Engineer: The target is a TonB C-terminal domain-containing protein from unclassified Gemmatimonadota.

Target sequence: MRTVAAAALFAVTGCLFGRHRAAREGLPPPPCVGDTAVYTAADSSVSPPRPKLPIAPPQEFAASRMTVEGIVEPDGAVRQSRVVVSGGAAADSQLVAALRQTSFRPAVRHGCAVRFALPVTVSVF

Starting minibinder: MVEEFLKDYNFLKEFIEDGINAKRYLSKDGKNIAVLYELPGAVIILAYKIKDGKEYLTGIEIFIQ

This is the structural model for those sequences.
């Protein structure tokens, strides 16, 4: 009984935490099959998305502040967005286009990627 | 301006994330985090709320100079 149980415990435990986490972080999370809900920061079960910077700022404004809500998809793309506070037609189109060209690490819920509504606000000084 | 956005924040640290220099701030009331990236012609801030010891991205703020 030469601490074989301890050795077996180390073999199981030591590989489980490090190996599984490292393998997961080396691959993109799979989409959550069948989950079409759009999550937000109010959902505590969701790790939020993160942009792969930069985001191209709009160049033309009719207002000093604007907000567009982009839907970050499970593959990290933004294909749907909604103008919440208009910065003028040109600025709105430019920010929507910039979000469509921005890649994100997707939001994750229980180990798989979900859709996430993310407000993006631009201010001009 | 960025200074007005950060007036209720304290600087915590500067660090490298994904190869990009970033500055981290904590709101004076302890409820919010801002991570700031300075880029040509713009400053991008990732705004988080803190709940139960976790950070939740609530939005992105872009400040054009």
């Amino acid at each position: 009984m030469r601490t074989v149980a301890a050795a077996a415990l180390f073999a199981v435990t030591g590989c489980l935490f490090g190996r599984h986490r490292a393998a997961r972080e080396g691959l993109p999370p799979p989409p959550c099959v069948g989950d079409t809900a759009v999550y937000t920061a109010a959902d505590s079960s969701v790790s939020p998305p993160r942009p792969k910077l930069p985001i191209a700022p709009p160049q033309e404004f009719a207002a000093s502040r604007m907000t567009v809500e982009g839907i970050v998809e499970p593959d990290g793309a933004v294909r749907q967005s909604r103008v919440v506070v208009s910065g003028g037609a040109a600025a709105d189109s430019q920010l929507v286009a910039a979000l469509r060209q921005t890649s994100f690490r997707p939001a994750v819920r229980h180990g798989c990627a979900v859709r996430f509504a993310l407000p993006v606000t631009v201010s001009v000084f | 301006m960025v200074e007005e956005f950060l007036k209720d924040y304290n600087f915590l640290k500067e660090f490298i994330e994904d190869g990009i220099n970033a500055k981290r701030y904590l709101s004076k009331d302890g409820k919010n985090i801002a991570v700031l990236y300075e880029l040509p012609g713009a400053v991008i801030i990732l705004a988080y709320k803190i709940k139960d010891g976790k950070e939740y991205l609530t939005g992105i703020e872009i400040f054009i100079q």

Analyst: All the structures and binding effects here are computed, not measured, however plausible they seem.

Engineer: The first round makes Y56F and F63L in the binder. Y56 touches target S44 and hydrogen-bonds to its backbone, while F63 lies against target S123 and F125. What happens?

Analyst: The pair is predicted to bind more weakly. F56 only grazes target V46 and P48, and L63 keeps just F125. Losing the tyrosine hydroxyl may matter, but either mutation could be responsible.

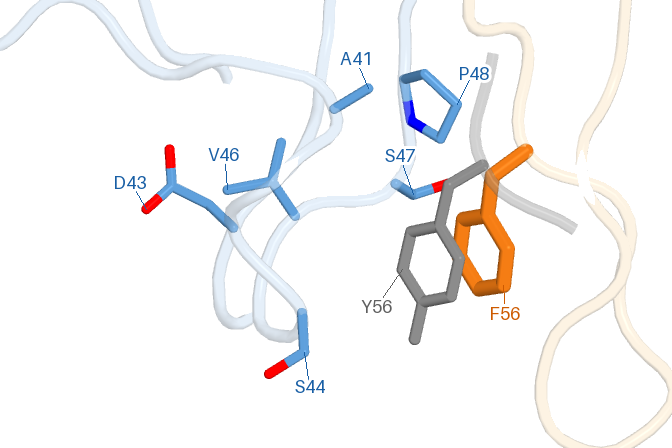
Y56F near target S44, V46 and P48, with the old side chain gray, the new one orange and target residues blue. Dashes in these pictures mark polar contacts in a single prediction; the text follows the consensus of the predictions, so the two can differ.

Engineer: What about L57I? The binder's leucine rests on target P48 and L118.

Analyst: The predicted effect is strongly negative, and no reliable pose emerges. Isoleucine branches at the beta carbon, next to the backbone, which may fit this spot poorly.

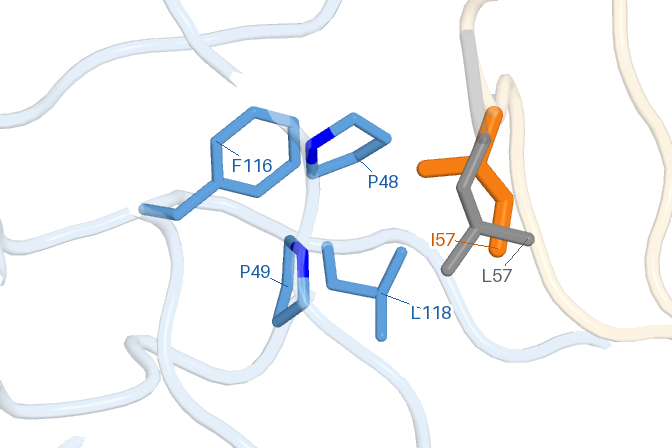
L57I beside target P48 and L118.

Engineer: And L57M with E61Y? Besides that leucine, this replaces a glutamate that touches target T121 and forms a salt bridge with target R65.

Analyst: It underperforms badly in silico. M57 keeps the leucine's contacts, while Y61 keeps T121 but loses the bridge. That points tentatively to position 61.

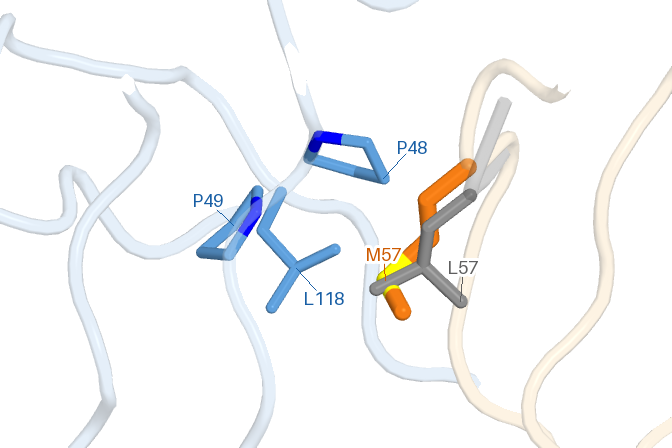
L57M beside target P48, P49 and L118.

Engineer: How does E61F fare alone, replacing the same partner of target R65 and T121?

Analyst: Binding is predicted to be much weaker. The phenylalanine touches T121 but cannot form a salt bridge. An aromatic ring seems a poor substitute for glutamate among these polar neighbors.

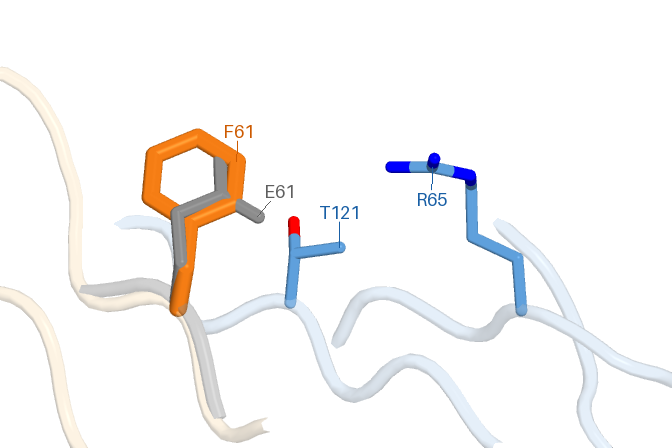
E61F near target R65 and T121.

Engineer: Next is F63V, removing the ring that meets target S123 and F125.

Analyst: By the model, it is less likely to bind. Like leucine earlier, valine keeps F125 and loses S123, and binder I62 again slips off target V120. The larger ring may help seat this strand.

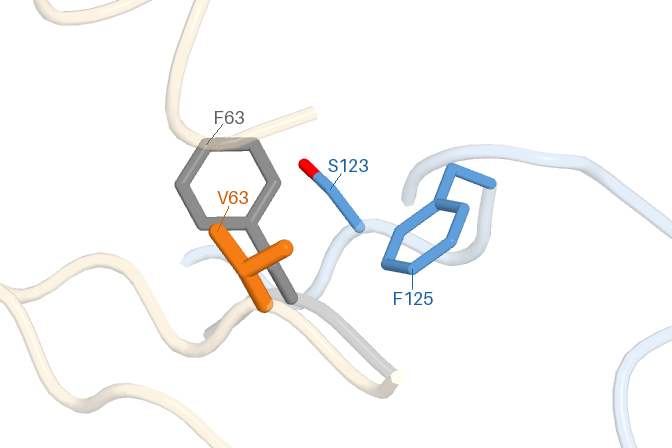
F63V beside target S123 and F125.

Engineer: What of M1K with I60V? M1 touches target F125. I60 sits among target P51, I55, L118 and V120, with backbone hydrogen bonds to P119 and T121.

Analyst: The predicted effect is negative. K1 still reaches F125. V60 retains the backbone bonds, but its side chain meets only V120. Valine probably underfills this hydrophobic site, though the lysine may share the blame.

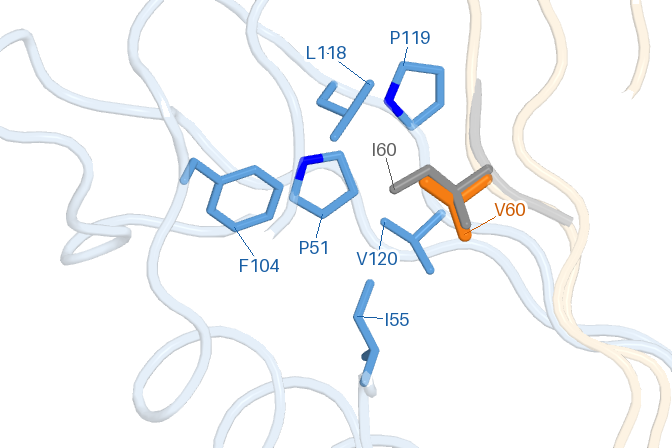
I60V among target P51, I55, L118 and V120.

Engineer: Suppose only that methionine by target F125 changes, as M1F?

Analyst: It underperforms in silico, so the starting design remains the current lead. F1 still touches F125, while binder I62 loses target V120. The local contacts offer no clear explanation.

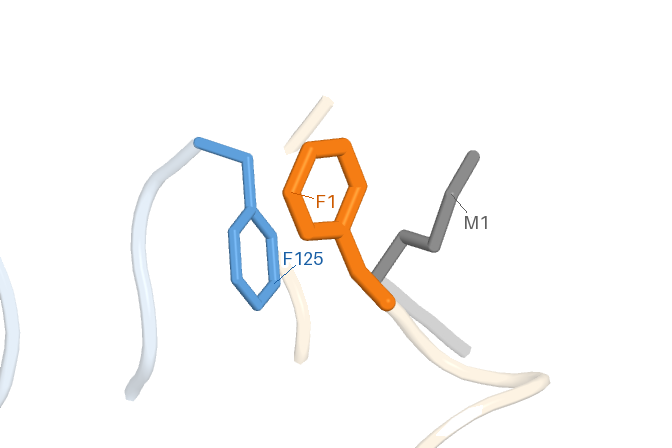
M1F next to target F125.

Engineer: Now I62M. The isoleucine contacts target I55, V120 and V122, and its backbone pairs with T121 and S123.

Analyst: This is predicted to bind more tightly and becomes the current lead. M62 preserves all of that and adds target P57, which binder A42 now touches too. The longer, flexible side chain likely covers more of the hydrophobic patch without disturbing the strand pairing.

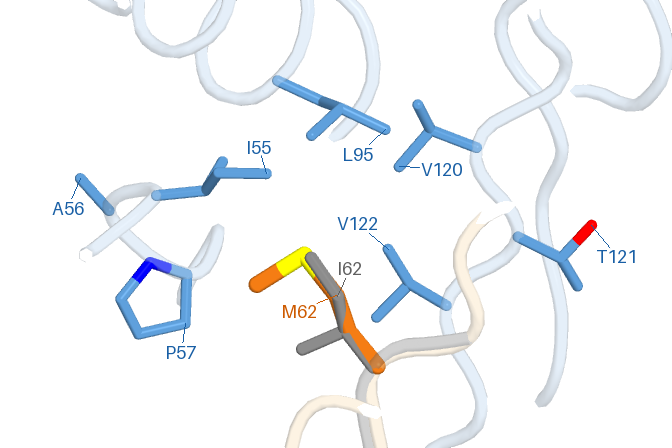
I62M among target I55, P57, V120 and V122.

Engineer: How does L57I do on this background, where the leucine touches target P48, P49 and L118?

Analyst: It is far less likely to bind, by the model, and again has no dependable pose. M62 apparently cannot compensate for the altered shape at 57.

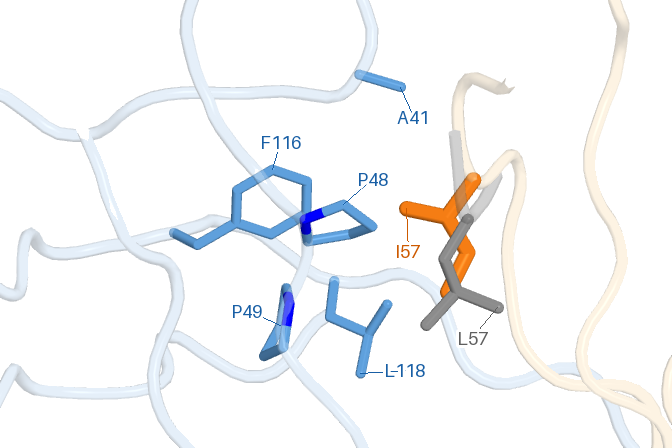
L57I near target P48, P49 and L118.

Engineer: What about D18W, in a binder loop? The aspartate forms a salt bridge with target R50.

Analyst: The predicted effect is sharply negative. Tryptophan gives up the bridge, spreads over target P51 through P54 and hydrogen-bonds to the K52 backbone. Meanwhile binder Y37 and I44 lose target L53, and binder I60 loses target I55. The bulky ring seems to gain its contacts by displacing existing ones.

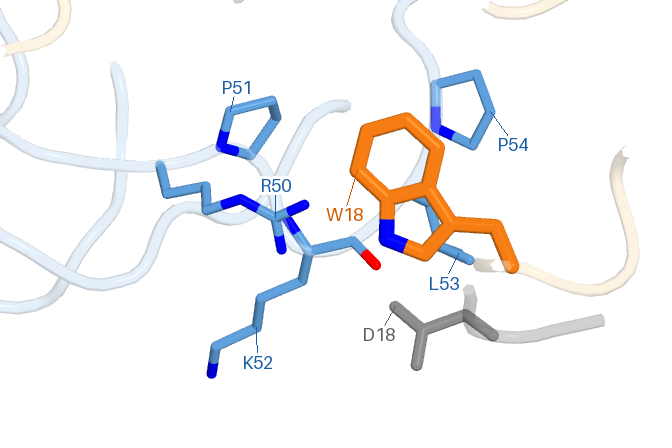
D18W near target R50 through P54, with the old binder laid onto the new pose.

Engineer: And I44E, where the isoleucine leans on target L53?

Analyst: It is predicted to bind far more weakly. E44 touches target P54 and I55 and hydrogen-bonds to the I55 backbone, but binder Y37 loses target L53 and binder M62 loses target V120. The new bond probably cannot repay the cost of stripping water from a charge on a nonpolar surface.

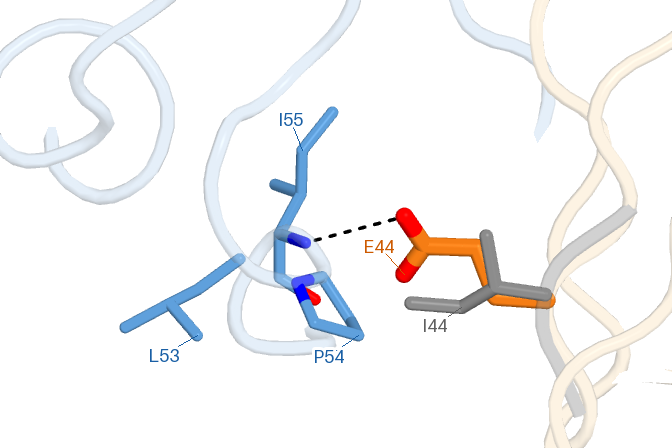
I44E beside target L53, P54 and I55.

Engineer: This round combines I60L and I64K. I60 fills the site lined by target P51, I55, L118 and V120. I64 contacts target P57, F61, V122 and V124, with backbone bonds to S123 and F125.

Analyst: Together they underperform severely in silico, leaving no trustworthy pose. Lysine in a hydrophobic patch is a plausible cause, but so is the changed branching at 60.

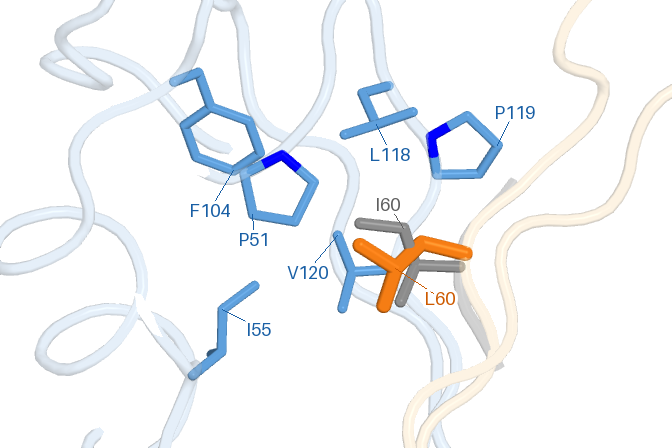
I60L among target P51, I55, L118 and V120.

Engineer: What about L46I with Q65N? L46 touches target P51, and Q65 touches target F125.

Analyst: The model makes binding much less likely, and the pose is too uncertain to read. Both mutations are chemically mild, suggesting that shape or reach matters at one or both positions.

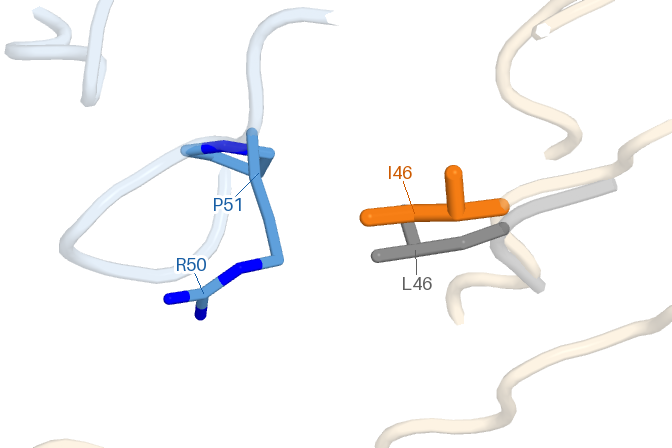
L46I near target R50 and P51.

Engineer: Then F15Y with I64P. F15 has no lasting target contact, while I64 has that patch around target F61 and its backbone bonds to S123 and F125.

Analyst: The predicted effect is positive, and both mutations join M62 in the current lead. Y15 makes no steady contact either. P64 keeps target P57, F61, V122 and V124 but loses the backbone bonds. Binder I44 gains target I55, while binder E61 loses its R65 bridge and binder F63 loses target F125. Proline may stiffen the strand's end in a useful shape, but its contribution cannot be separated from the tyrosine's.

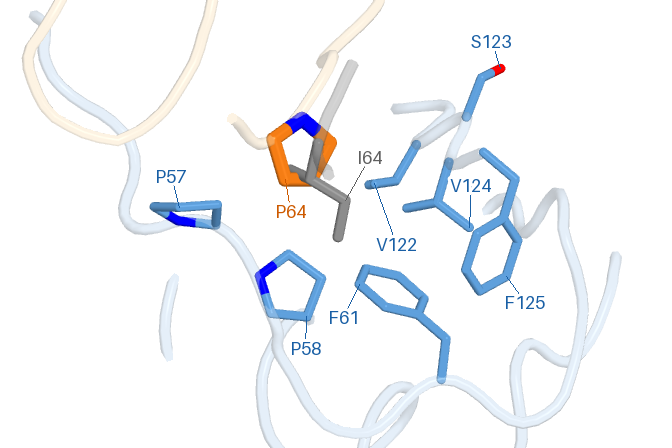
I64P among target P57, F61, V122 and V124.

Engineer: How about Y48W with P64S? Y48 just brushes target P48, and P64 holds the hydrophobic contacts you named.

Analyst: Much weaker binding is predicted. W48 only skims target P48 and R50. S64 restores a backbone bond to target S123, but keeps only P57 from the patch. Nonpolar coverage may matter more here than that bond, although the tryptophan could also hurt.

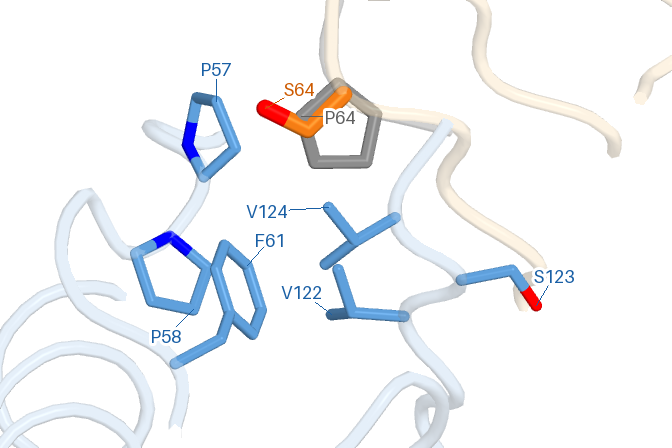
P64S near target P57, F61, V122 and S123.

Engineer: What does L57V do to the design, given the leucine's hold on target P48, P49 and L118?

Analyst: It underperforms the current lead by a wide margin in silico. Valine touches only P48 and is probably too short to span the site.

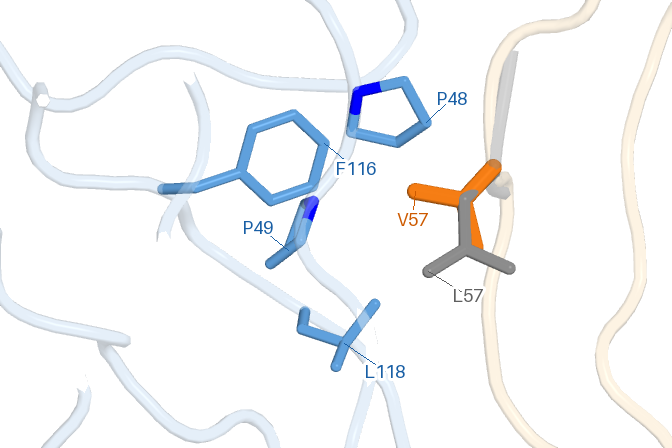
L57V beside target P48, P49 and L118.

Engineer: And L57T, replacing the same leucine with something polar?

Analyst: The predicted effect is again strongly negative. Threonine meets target P48 and F116 but misses P49 and L118. Isoleucine, valine and threonine all branch at the beta carbon, so the site appears to prefer bulk farther from the backbone.

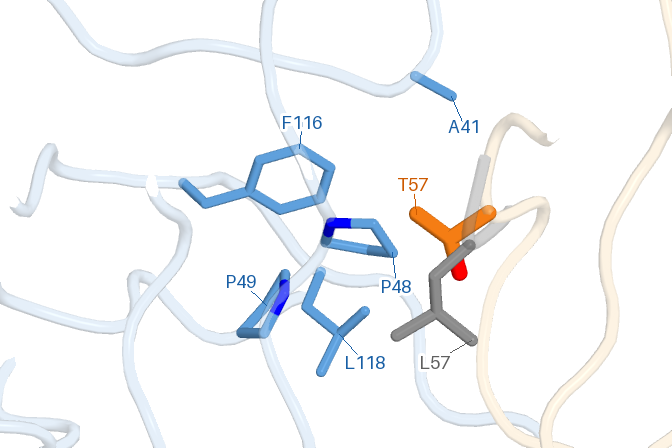
L57T near target P48, F116 and L118.

Engineer: Next is G41E, at a loop glycine that hardly reaches target P57.

Analyst: Predicted binding is essentially unchanged, and the current lead keeps glycine. E41 rests on P57 and binder I20 picks up target L53, with no evident benefit. The loop may tolerate a charge by leaving it in water.

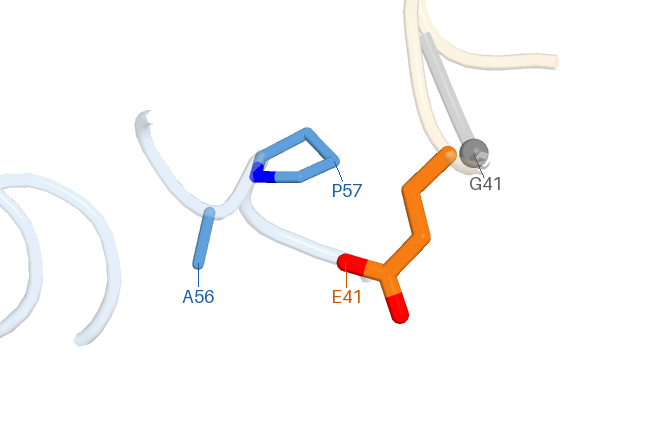
G41E beside target A56 and P57.

Engineer: What about T58P with M62I? T58 touches target A41, and M62 covers target I55, P57, V120 and V122.

Analyst: That design is far less likely to bind, by the model. The new proline only grazes target A41 and P119, and I62 lacks the P57 contact. Binder L57 loses target P49 and L118, and binder I60 loses target I55, though the E61 bridge returns. Undoing the methionine probably costs something, and proline here may distort the strand.

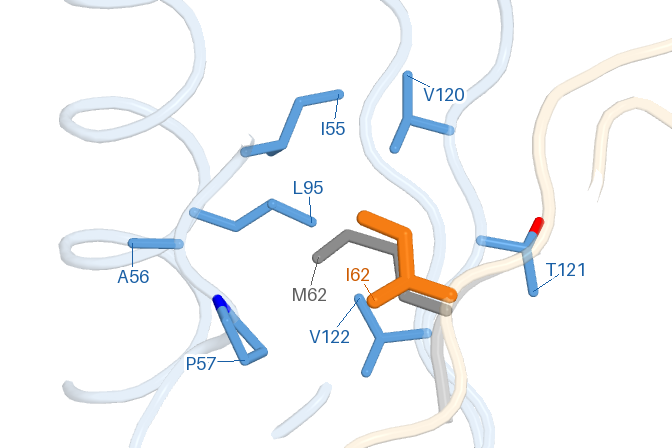
M62I among target I55, P57, V120 and V122.

Engineer: Which design comes out best overall?

Analyst: The one carrying F15Y, I62M and I64P, which is predicted to bind much more tightly than the start.

Final sequence: MVEEFLKDYNFLKEYIEDGINAKRYLSKDGKNIAVLYELPGAVIILAYKIKDGKEYLTGIEMFPQ

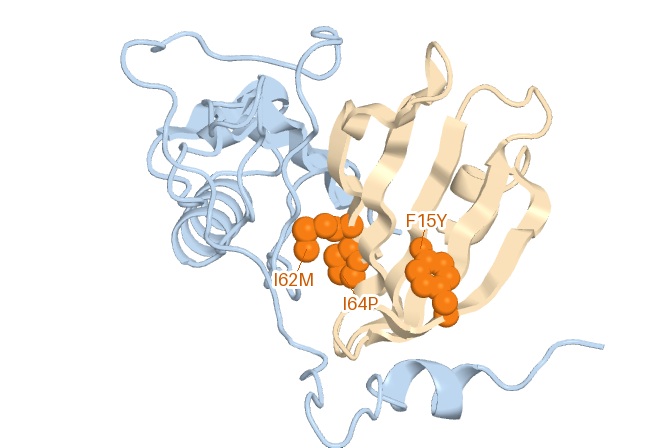
The final complex, with the target pale blue, the binder pale orange and the side chains changed by F15Y, I62M and I64P as orange spheres.

Engineer: So what does this target want from a binder?

Analyst: The predictions favor a strand whose backbone, at binder positions 60 and 62, pairs with target P119, T121 and S123, and whose hydrophobic side chains fit closely. That means leucine at 57 to span target P48 and L118, and methionine at 62 to reach target P57. Isoleucine at 60 and a nonpolar residue such as proline at 64 also look favorable, though only paired mutations test them.

Along that strand, phenylalanine is preferred at 63. Glutamate does better than an aromatic at 61, although its salt bridge appears dispensable. Alongside, binder Y37, L39, I44 and L46 cover the target loop from P51 to I55, while binder E17 and Y37 make polar contacts with target R50.

The predictions argue against beta-branching at 57, a negative charge at 44, tryptophan at 18 and phenylalanine at 1, and less certainly against polar residues at 64 or proline at 58. New contacts seem worth little when they disrupt the packing already there.